# Nanobody design against a Medicago truncatula paired amphipathic helix protein

The target is a paired amphipathic helix protein from Medicago truncatula.

Target sequence: MKPQKMKRIYANRPVVDYEYVARYVMKVKTRFQHAGHVYSSFLDILQMYRQKEKNLDEVIREVAILFQGHDDLIHEFANFLPLRG

Starting nanobody, numbered sequentially along the chain: QVQLVESGGGSVQAGGSLRLSCAASGSTSSIKIMGWFRQAPGKEREGVAALDVGDGRTYYANSVKGRFTVSLDNAKNTVYLQMNSLKPEDTALYYCAAGENSDILFAALGLLDYWGQGTQVTVSA

Backbone model:
């Protein structure tokens, strides 16, 4: 039971690696290829978080607003955050 | 501030192995992620491997999975890249980088705070 239960739990979490991130970034770029300011705003939000000009709550809110209507992008973004533990 | 110094580069024949080192010094307690990047002539810099300092989780580009291993010696603040089964297409300038308020997303985007000067790896056919 425990080995099977651990396999099932593990299989329900996406594996975040370089390929997962690369596919996510390309998906964002492609989704907004005709609204290029969206991708650049996404990068700006990340830069401000890195520079401690925005906290994690601000980043989550702003990304959700920026990607409004694109729930798959918002959900996948949450997989990178430390709050997804 | 943090300084990163790479070493261990060199020339080997295809199939050979090399071990790169990246020694971190300075205010290293705030580092959250460390990673290895490479840039071949005429190509864009690309992420190779990364390690989350907090939980030890490792990440690899598909092109190096199974051949490269990243590891951390906490006592020495040194990250290693063990490169086995080297191929000519692994020839590149290899950089170490580190981030303070960063994770795998930032590492994959190259949005890291500190960068080394690089160490050359050359793999001949």
């Amino acid at each position: 039971m425990k080995p099977q239960k651990m396999k099932r739990i593990y299989a329900n979490r996406p594996v975040v690696d370089y390929e997962y991130v690369a596919r996510y970034v390309m998906k964002v770029k492609t989704r907004f290829q005709h609204a290029g300011h969206v991708y650049s705003s996404f990068l700006d939000i990340l830069q401000m978080y890195r520079q401690k000009e925005k906290n994690l709550d601000e980043v989550i809110r702003e990304v959700a607003i920026l990607f409004q209507g694109h729930d798959d992008l918002i959900h996948e973004f949450a997989n990178f955050l430390p709050l997804r533990g | 501030q943090v300084q990163l110094v790479e070493s261990g580069g060199g020339s080997v024949q295809a199939g050979g192995s090399l071990r790169l080192s990246c020694a971190a010094s300075g205010s290293t307690s705030s580092i959250k992620i460390m990673g290895w990047f490479r840039q071949a002539p005429g190509k864009e810099r690309e992420g190779v491997a990364a390690l989350d300092v907090g939980d030890g989780r490792t990440y690899y580009a598909n092109s190096v999975k199974g051949r490269f291993t990243v590891s951390l010696d906490n006592a020495k603040n040194t990250v290693y890249l063990q490169m086995n089964s080297l191929k000519p297409e692994d020839t590149a300038l290899y950089y170490c980088a580190a981030g303070e308020n960063s994770d795998i997303l930032f590492a994959a985007l190259g949005l890291l705070d500190y960068w080394g000067q690089g160490t050359q790896v050359t793999v001949s056919a």

All structures and binding outcomes described here come from computational prediction, not from measurement.

## The CDR3 loop and the target's helices

Step 1 makes the CDR3 change L105W, and predicted binding is reduced. Leu105 rests against the target's Phe77 and Phe80. Tryptophan keeps both and also reaches the target's Val21 and Leu46, while the binder's Asn101 loses its hydrogen bond to the backbone of target Tyr49. The larger ring may fit only by displacing the surrounding loop.

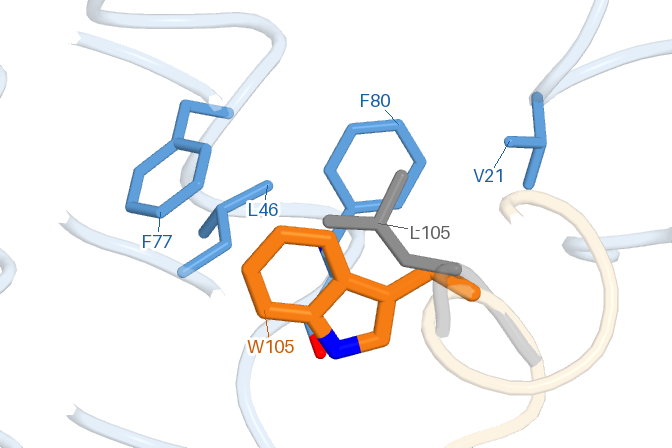
L105W beside target Val21, Leu46, Phe77 and Phe80, with the old side chain in gray, the new one in orange and target residues in blue. Dashes in these pictures mark polar contacts in a single prediction; some don't hold up in repeat predictions, and the text doesn't count them.

Step 2 tries L111N, also in CDR3, and computed binding goes down sharply. Leu111 covers the target's Leu46, whereas the asparagine variant has no reliably predicted placement on the target. A polar amide is probably a poor substitute against this oily side chain.

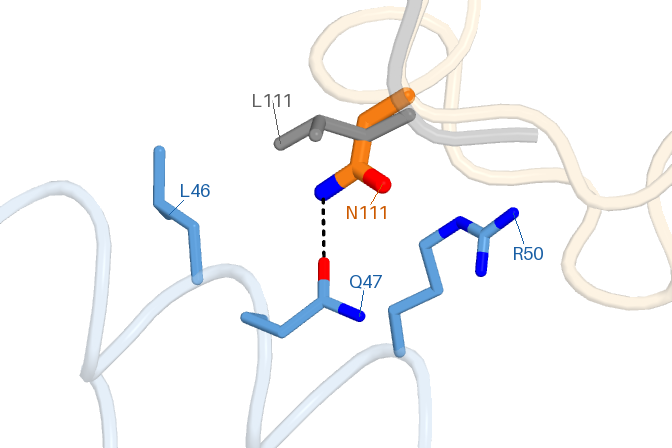
L111N with target Leu46, Gln47 and Arg50.

Step 3 combines Y59F in CDR2 with N101S and L109I in CDR3, and the design is predicted to bind far worse. Originally Tyr59 touches the target's Asp17 and Tyr18, Asn101 bonds to the backbone of target Tyr49, and Leu109 meets target Val25 and Leu43. Each substitution looks conservative, yet together they leave no dependable model of the complex. Their separate effects are unknown.

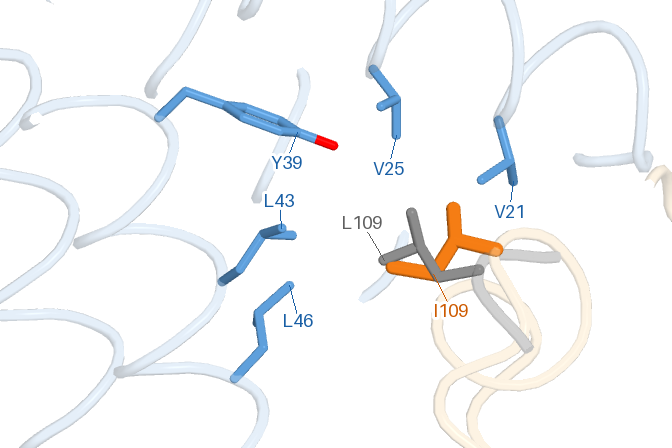
L109I among target Val21, Val25, Tyr39, Leu43 and Leu46.

In step 4, F106M improves predicted binding and joins the running best. Methionine lies against the same target residues as phenylalanine: Leu46, Tyr49 and Arg50. The binder's Asn101 also gains contact with target Lys52. A flexible hydrophobic chain may settle here more easily than a rigid ring, though the contacts alone hardly distinguish the two.

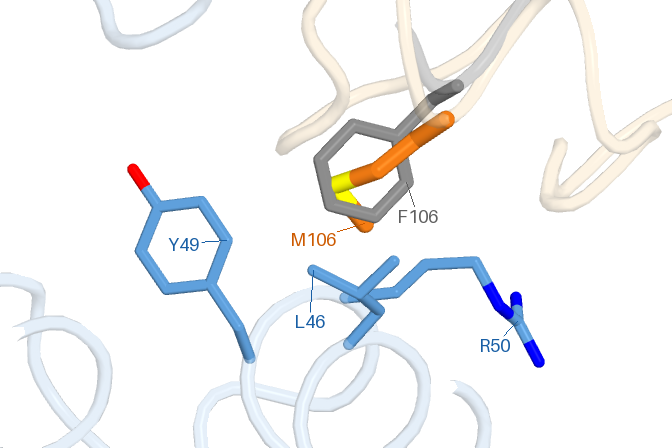
F106M with target Leu46, Tyr49 and Arg50.

Step 5 introduces A108Y, which is expected to help and is carried forward. Ala108 reaches only the target's Tyr18 and Val21. Tyrosine keeps those neighbors and extends along the helix to Ala22 and Val25. The likely gain is burial of hydrophobic surface that alanine's methyl group leaves uncovered.

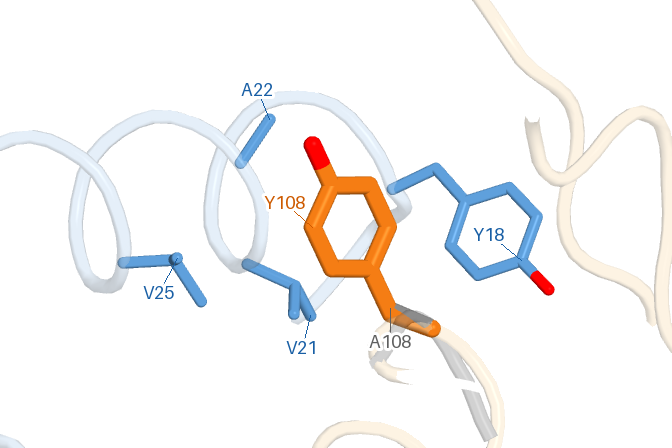
A108Y along target Tyr18, Val21, Ala22 and Val25.

## CDR2 and CDR3 around target Tyr18 and Val21

Step 6 makes the change Y59H. Predicted binding is essentially unchanged, so the running best keeps tyrosine. Tyr59 now spans the target's Val16, Asp17 and Tyr18, while histidine holds only Tyr18. The binder's Lys65 switches its salt bridge from target Asp17 to Glu19, and binder Asn101 leaves target Tyr49. A ring against Tyr18 may be most of what position 59 needs to supply.

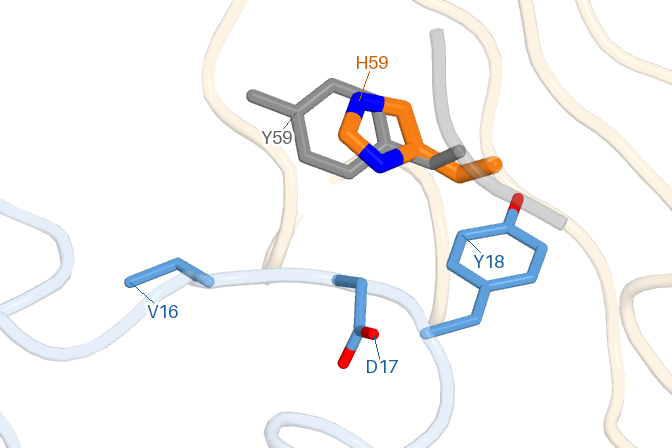
Y59H near target Val16, Asp17 and Tyr18.

With Y108V in step 7, computed binding goes down. Valine still touches the target's Tyr18, Val21 and Ala22 but falls short of Val25. The binder's Ile104 also loses target Tyr18, and the salt bridge from binder Glu100 to target Lys52 disappears. This fits the idea that the tyrosine's reach is useful, and that it may steady the rest of CDR3.

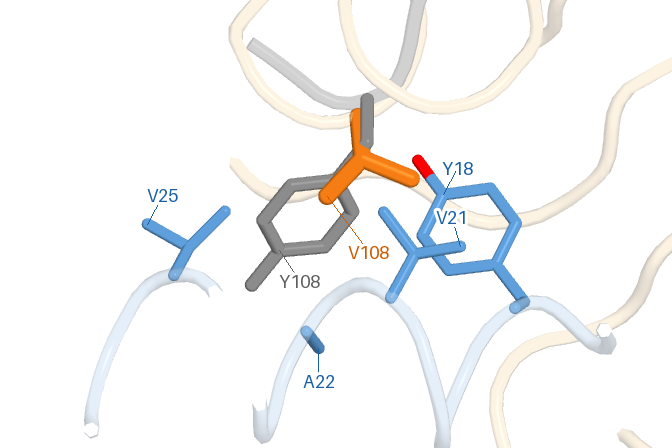
Y108V with target Tyr18, Val21, Ala22 and Val25.

Step 8 tests L105F, which is expected to hurt. In the running best, Leu105 sits among the target's Val21, Tyr24, Leu46, Phe77 and Phe80. Phenylalanine adds Val25 and Phe42 but gives up Phe77, and the neighboring binder residue Ile104 comes away from target Val21. Both aromatics tried here reach new residues and fare worse, suggesting a pocket better shaped for leucine.

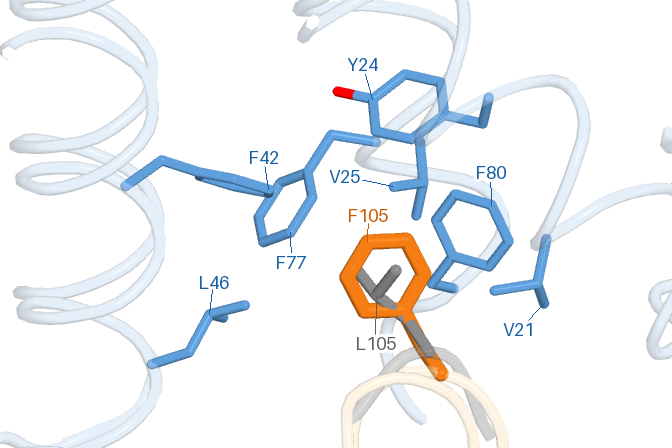
L105F surrounded by target Val21, Tyr24, Val25, Phe42, Leu46, Phe77 and Phe80.

Step 9 reverses a CDR2 charge with R57E, and predicted binding is greatly reduced. Neither side chain makes a steady target contact at this stage, but the nanobody shifts position. Binder Asn62 loses its hydrogen bond to target Glu19, and the salt bridges from binder Lys65 to target Asp17 and binder Glu100 to target Lys52 break. Repulsion from the target's acidic Asp17 and Glu19 is one possibility, although no direct contact explains the result.

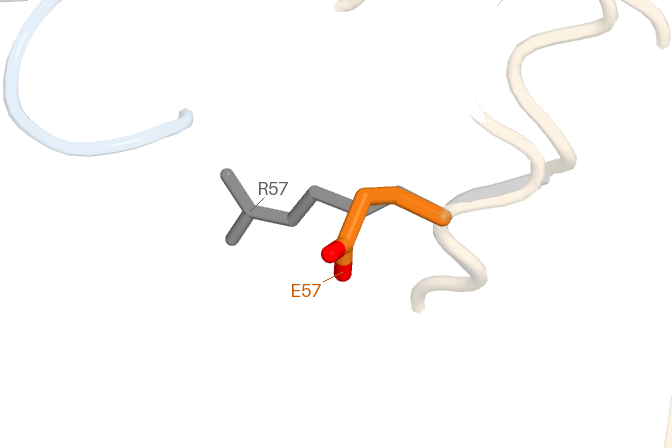
R57E, with the old binder laid onto the new pose and no target residue near enough to be drawn.

## CDR3 from target Arg50 to Phe80 and Tyr18

Step 10 brings together D103N, M106L and L112M in CDR3. Computed binding goes up, and all three enter the running best. Asp103 only grazes the target's Phe80, whereas asparagine hydrogen-bonds to its backbone. Unlike a charged aspartate, the amide can donate such a bond. Leu106 keeps methionine's contacts with target Leu46, Tyr49 and Arg50, and position 112 stays at the fringe of Arg50.

Elsewhere, binder Leu111 picks up target Gln47, while binder Asn62 and Asn101 lose their hydrogen bonds to the target. The new bond is a plausible contributor, but this step cannot divide the credit.

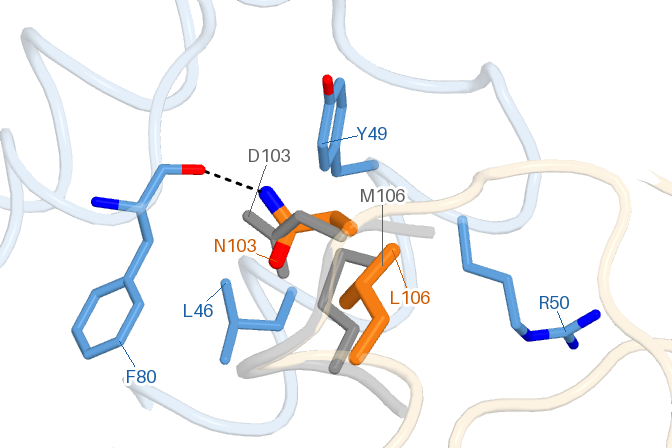
M106L and D103N with target Leu46, Tyr49, Arg50 and Phe80.

Step 11, D113N, leaves predicted binding about level, and the aspartate stays. Asp113 lies against the target's Arg50 and forms a salt bridge with it, while neutral asparagine only brushes it. The ion pair seems to add little, perhaps because water competes well for both charges.

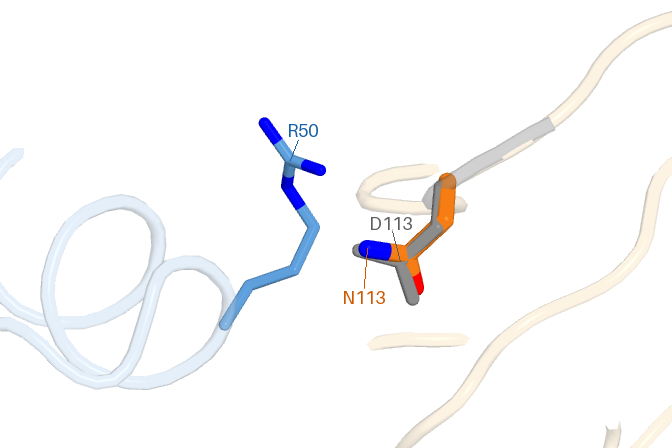
D113N next to target Arg50.

Step 12 applies N103S, A107P and Y108L, and computed binding goes down steeply. The changed residues keep their partners: Ser103 bonds to the backbone of target Phe80, Pro107 skims target Tyr18 as alanine does, and Leu108 covers target Tyr18, Val21, Ala22 and Val25. However, binder Leu106 loses target Leu46 and Arg50, and binder Arg57 comes close to the like-charged target Arg13. Proline may distort the loop, but no single change can be blamed.

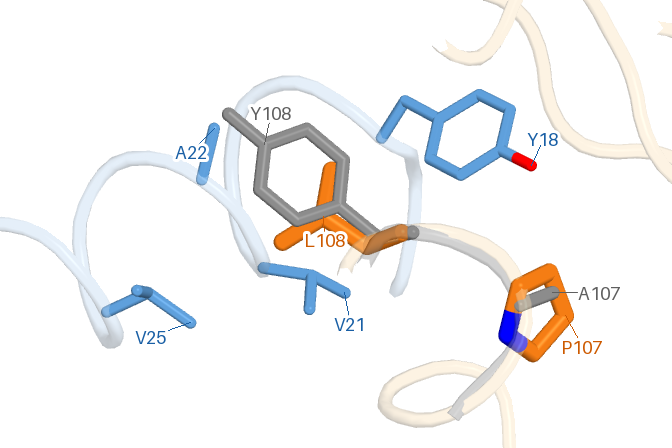
Y108L and A107P with target Tyr18, Val21, Ala22 and Val25.

The changes in step 13 are I104F, Y108K and M112Q, and the result is predicted to bind much worse. In the running best, Ile104 lies across the target's Val16, Asp17, Tyr18 and Val21, Tyr108 covers the adjoining helix, and Met112 is peripheral. The variant cannot be placed with confidence. Lysine's charge on a hydrophobic patch and extra bulk at 104 are both plausible causes.

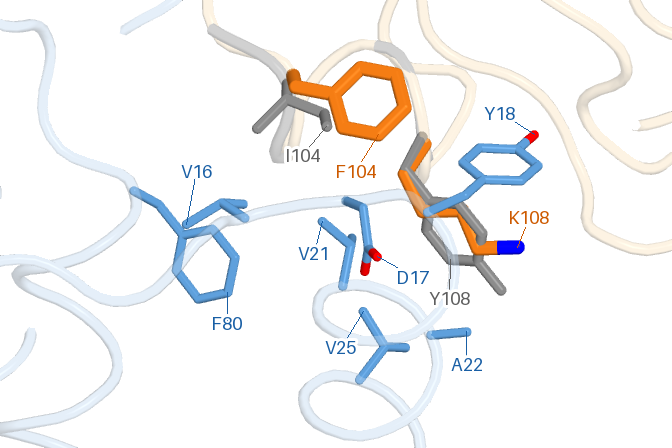
Y108K and I104F with target Val16, Asp17, Tyr18, Val21, Ala22, Val25 and Phe80.

In step 14, L106W reduces predicted binding. Tryptophan stays against the target's Leu46 and Tyr49 and even hydrogen-bonds to the Leu46 backbone. It loses leucine's contact with target Arg50, though, and binder Leu111 slips off target Gln47. Together with the earlier gain on replacing phenylalanine, this suggests that position 106 suits a slimmer, non-aromatic side chain.

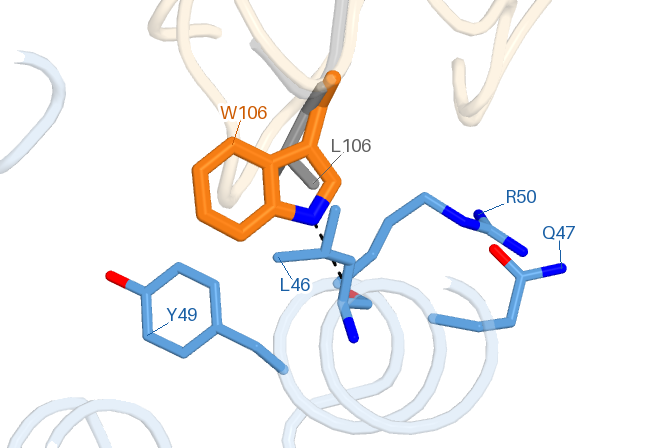
L106W with target Leu46, Gln47, Tyr49 and Arg50.

## The target's Val16 to Tyr18 stretch and the Phe80 side

Step 15 returns to CDR2 with Y59V, which is predicted to bind worse. Tyr59 now touches only the target's Tyr18, and valine touches both Asp17 and Tyr18, so lost partners do not explain the drop. Since histidine is tolerated, a flat ring may cover Tyr18 better than a short, branched side chain.

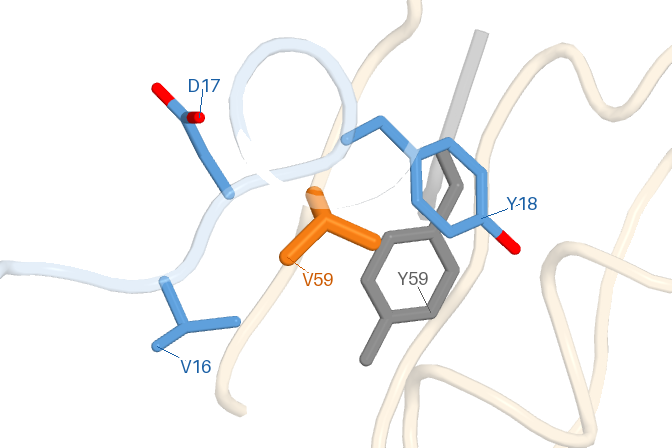
Y59V near target Val16, Asp17 and Tyr18.

Step 16 swaps isomers with I104L. Computed binding hardly moves, and isoleucine is retained. Both side chains contact the target's Val16, Asp17, Tyr18 and Val21. Binder Ala50 gains contact with target Tyr18, while binder Arg57 loses the hydrogen bond it now makes to the backbone of target Val16. At this size, the position of the branch appears to matter little.

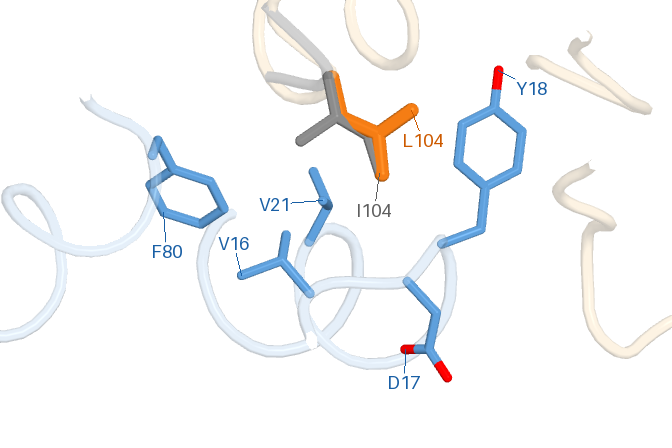
I104L with target Val16, Asp17, Tyr18, Val21 and Phe80.

Step 17 groups Y59R, N103D and I104V, a set expected to hurt considerably. Arg59 keeps target Tyr18 and bonds to the backbone of target Val16, as binder Arg57 loses its own bond there. Asp103 touches target Tyr49 in place of bonding to Phe80, and the shorter Val104 holds target Tyr18 and Val21 but releases Val16 and Asp17. Any of these losses could contribute.

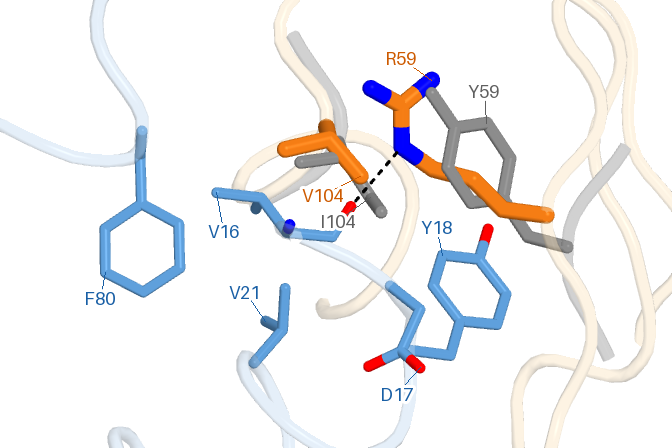
I104V and Y59R with target Val16, Asp17, Tyr18, Val21 and Phe80.

Step 18 tests N103S alone, and computed binding goes down. Asparagine's hydrogen bond to the backbone of target Phe80 gives way to a glancing contact, and binder Leu111 loses target Gln47. Serine does make that bond in step 12, so the shorter side chain may simply reach it less reliably. This single change supports keeping asparagine.

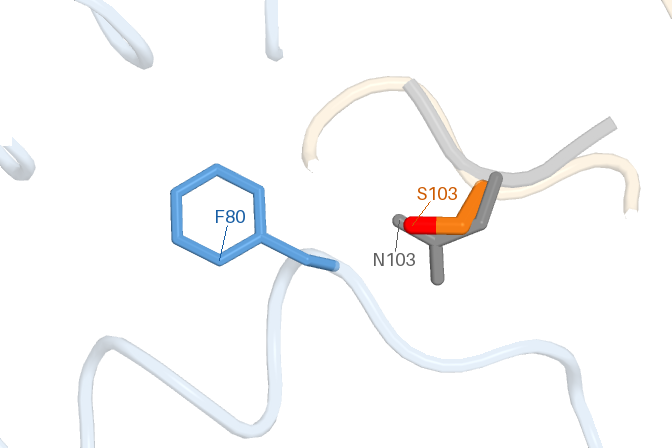
N103S beside target Phe80.

Step 19 combines L105I, L106E and Y108H, and predicted binding is severely reduced. Before the changes, Leu105 meets the target's Leu46, Phe77 and Phe80, Leu106 meets target Leu46, Tyr49 and Arg50, and Tyr108 runs from target Tyr18 to Val25. Afterward, no trustworthy bound arrangement emerges. Reshaping one hydrophobic contact while making its neighbors more polar probably undermines the core, even with target Arg50 available to pair with glutamate.

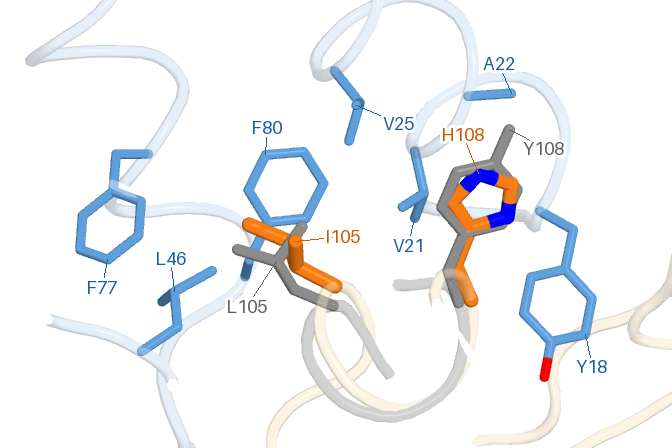
L105I and Y108H with target Tyr18, Val21, Ala22, Val25, Leu46, Phe77 and Phe80.

## The complete interface

The best design overall comes from step 10 and differs from the start by D103N, F106L, A108Y and L112M. It is predicted to bind far better than the starting nanobody, with a confidently modelled interface.

Final sequence: QVQLVESGGGSVQAGGSLRLSCAASGSTSSIKIMGWFRQAPGKEREGVAALDVGDGRTYYANSVKGRFTVSLDNAKNTVYLQMNSLKPEDTALYYCAAGENSNILLAYLGLMDYWGQGTQVTVSA

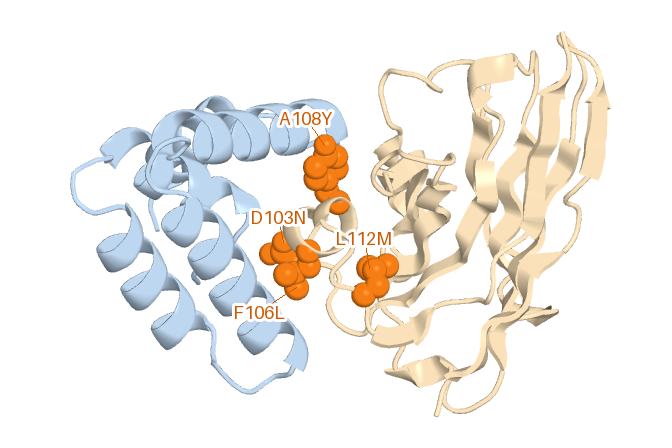
The whole final complex, with the target in pale blue, the binder in pale orange and side chains that differ from the start as orange spheres.

The predictions favor a hydrophobic CDR3 fitted closely to the target's helices. At binder position 105 they prefer leucine against target Leu46, Phe77 and Phe80. At 106 they prefer methionine or leucine against target Leu46, Tyr49 and Arg50. Position 108 benefits from a larger residue, with tyrosine covering target Tyr18 through Val25, and 104 accepts isoleucine or leucine. Leu111 appears important over target Leu46, and Leu109 covers target Val25 and Leu43, although it is never changed alone.

Around that core, the predictions favor binder Asn103 bonding to the backbone of target Phe80, a ring at 59 against target Tyr18, and arginine at 57 near target Val16. Binder Glu100 pairs with target Lys52 but is untested, while the salt bridge from binder Asp113 to target Arg50 looks dispensable.

The models argue against aromatics at 105 and 106, valine at 59 or 108, serine at 103, an acid at 57 and a polar amide at 111. Combinations that put charge into the hydrophobic core also fare badly. Touching more target residues is not enough in these predictions: a larger side chain tends to be favored only when the rest of the loop keeps its contacts.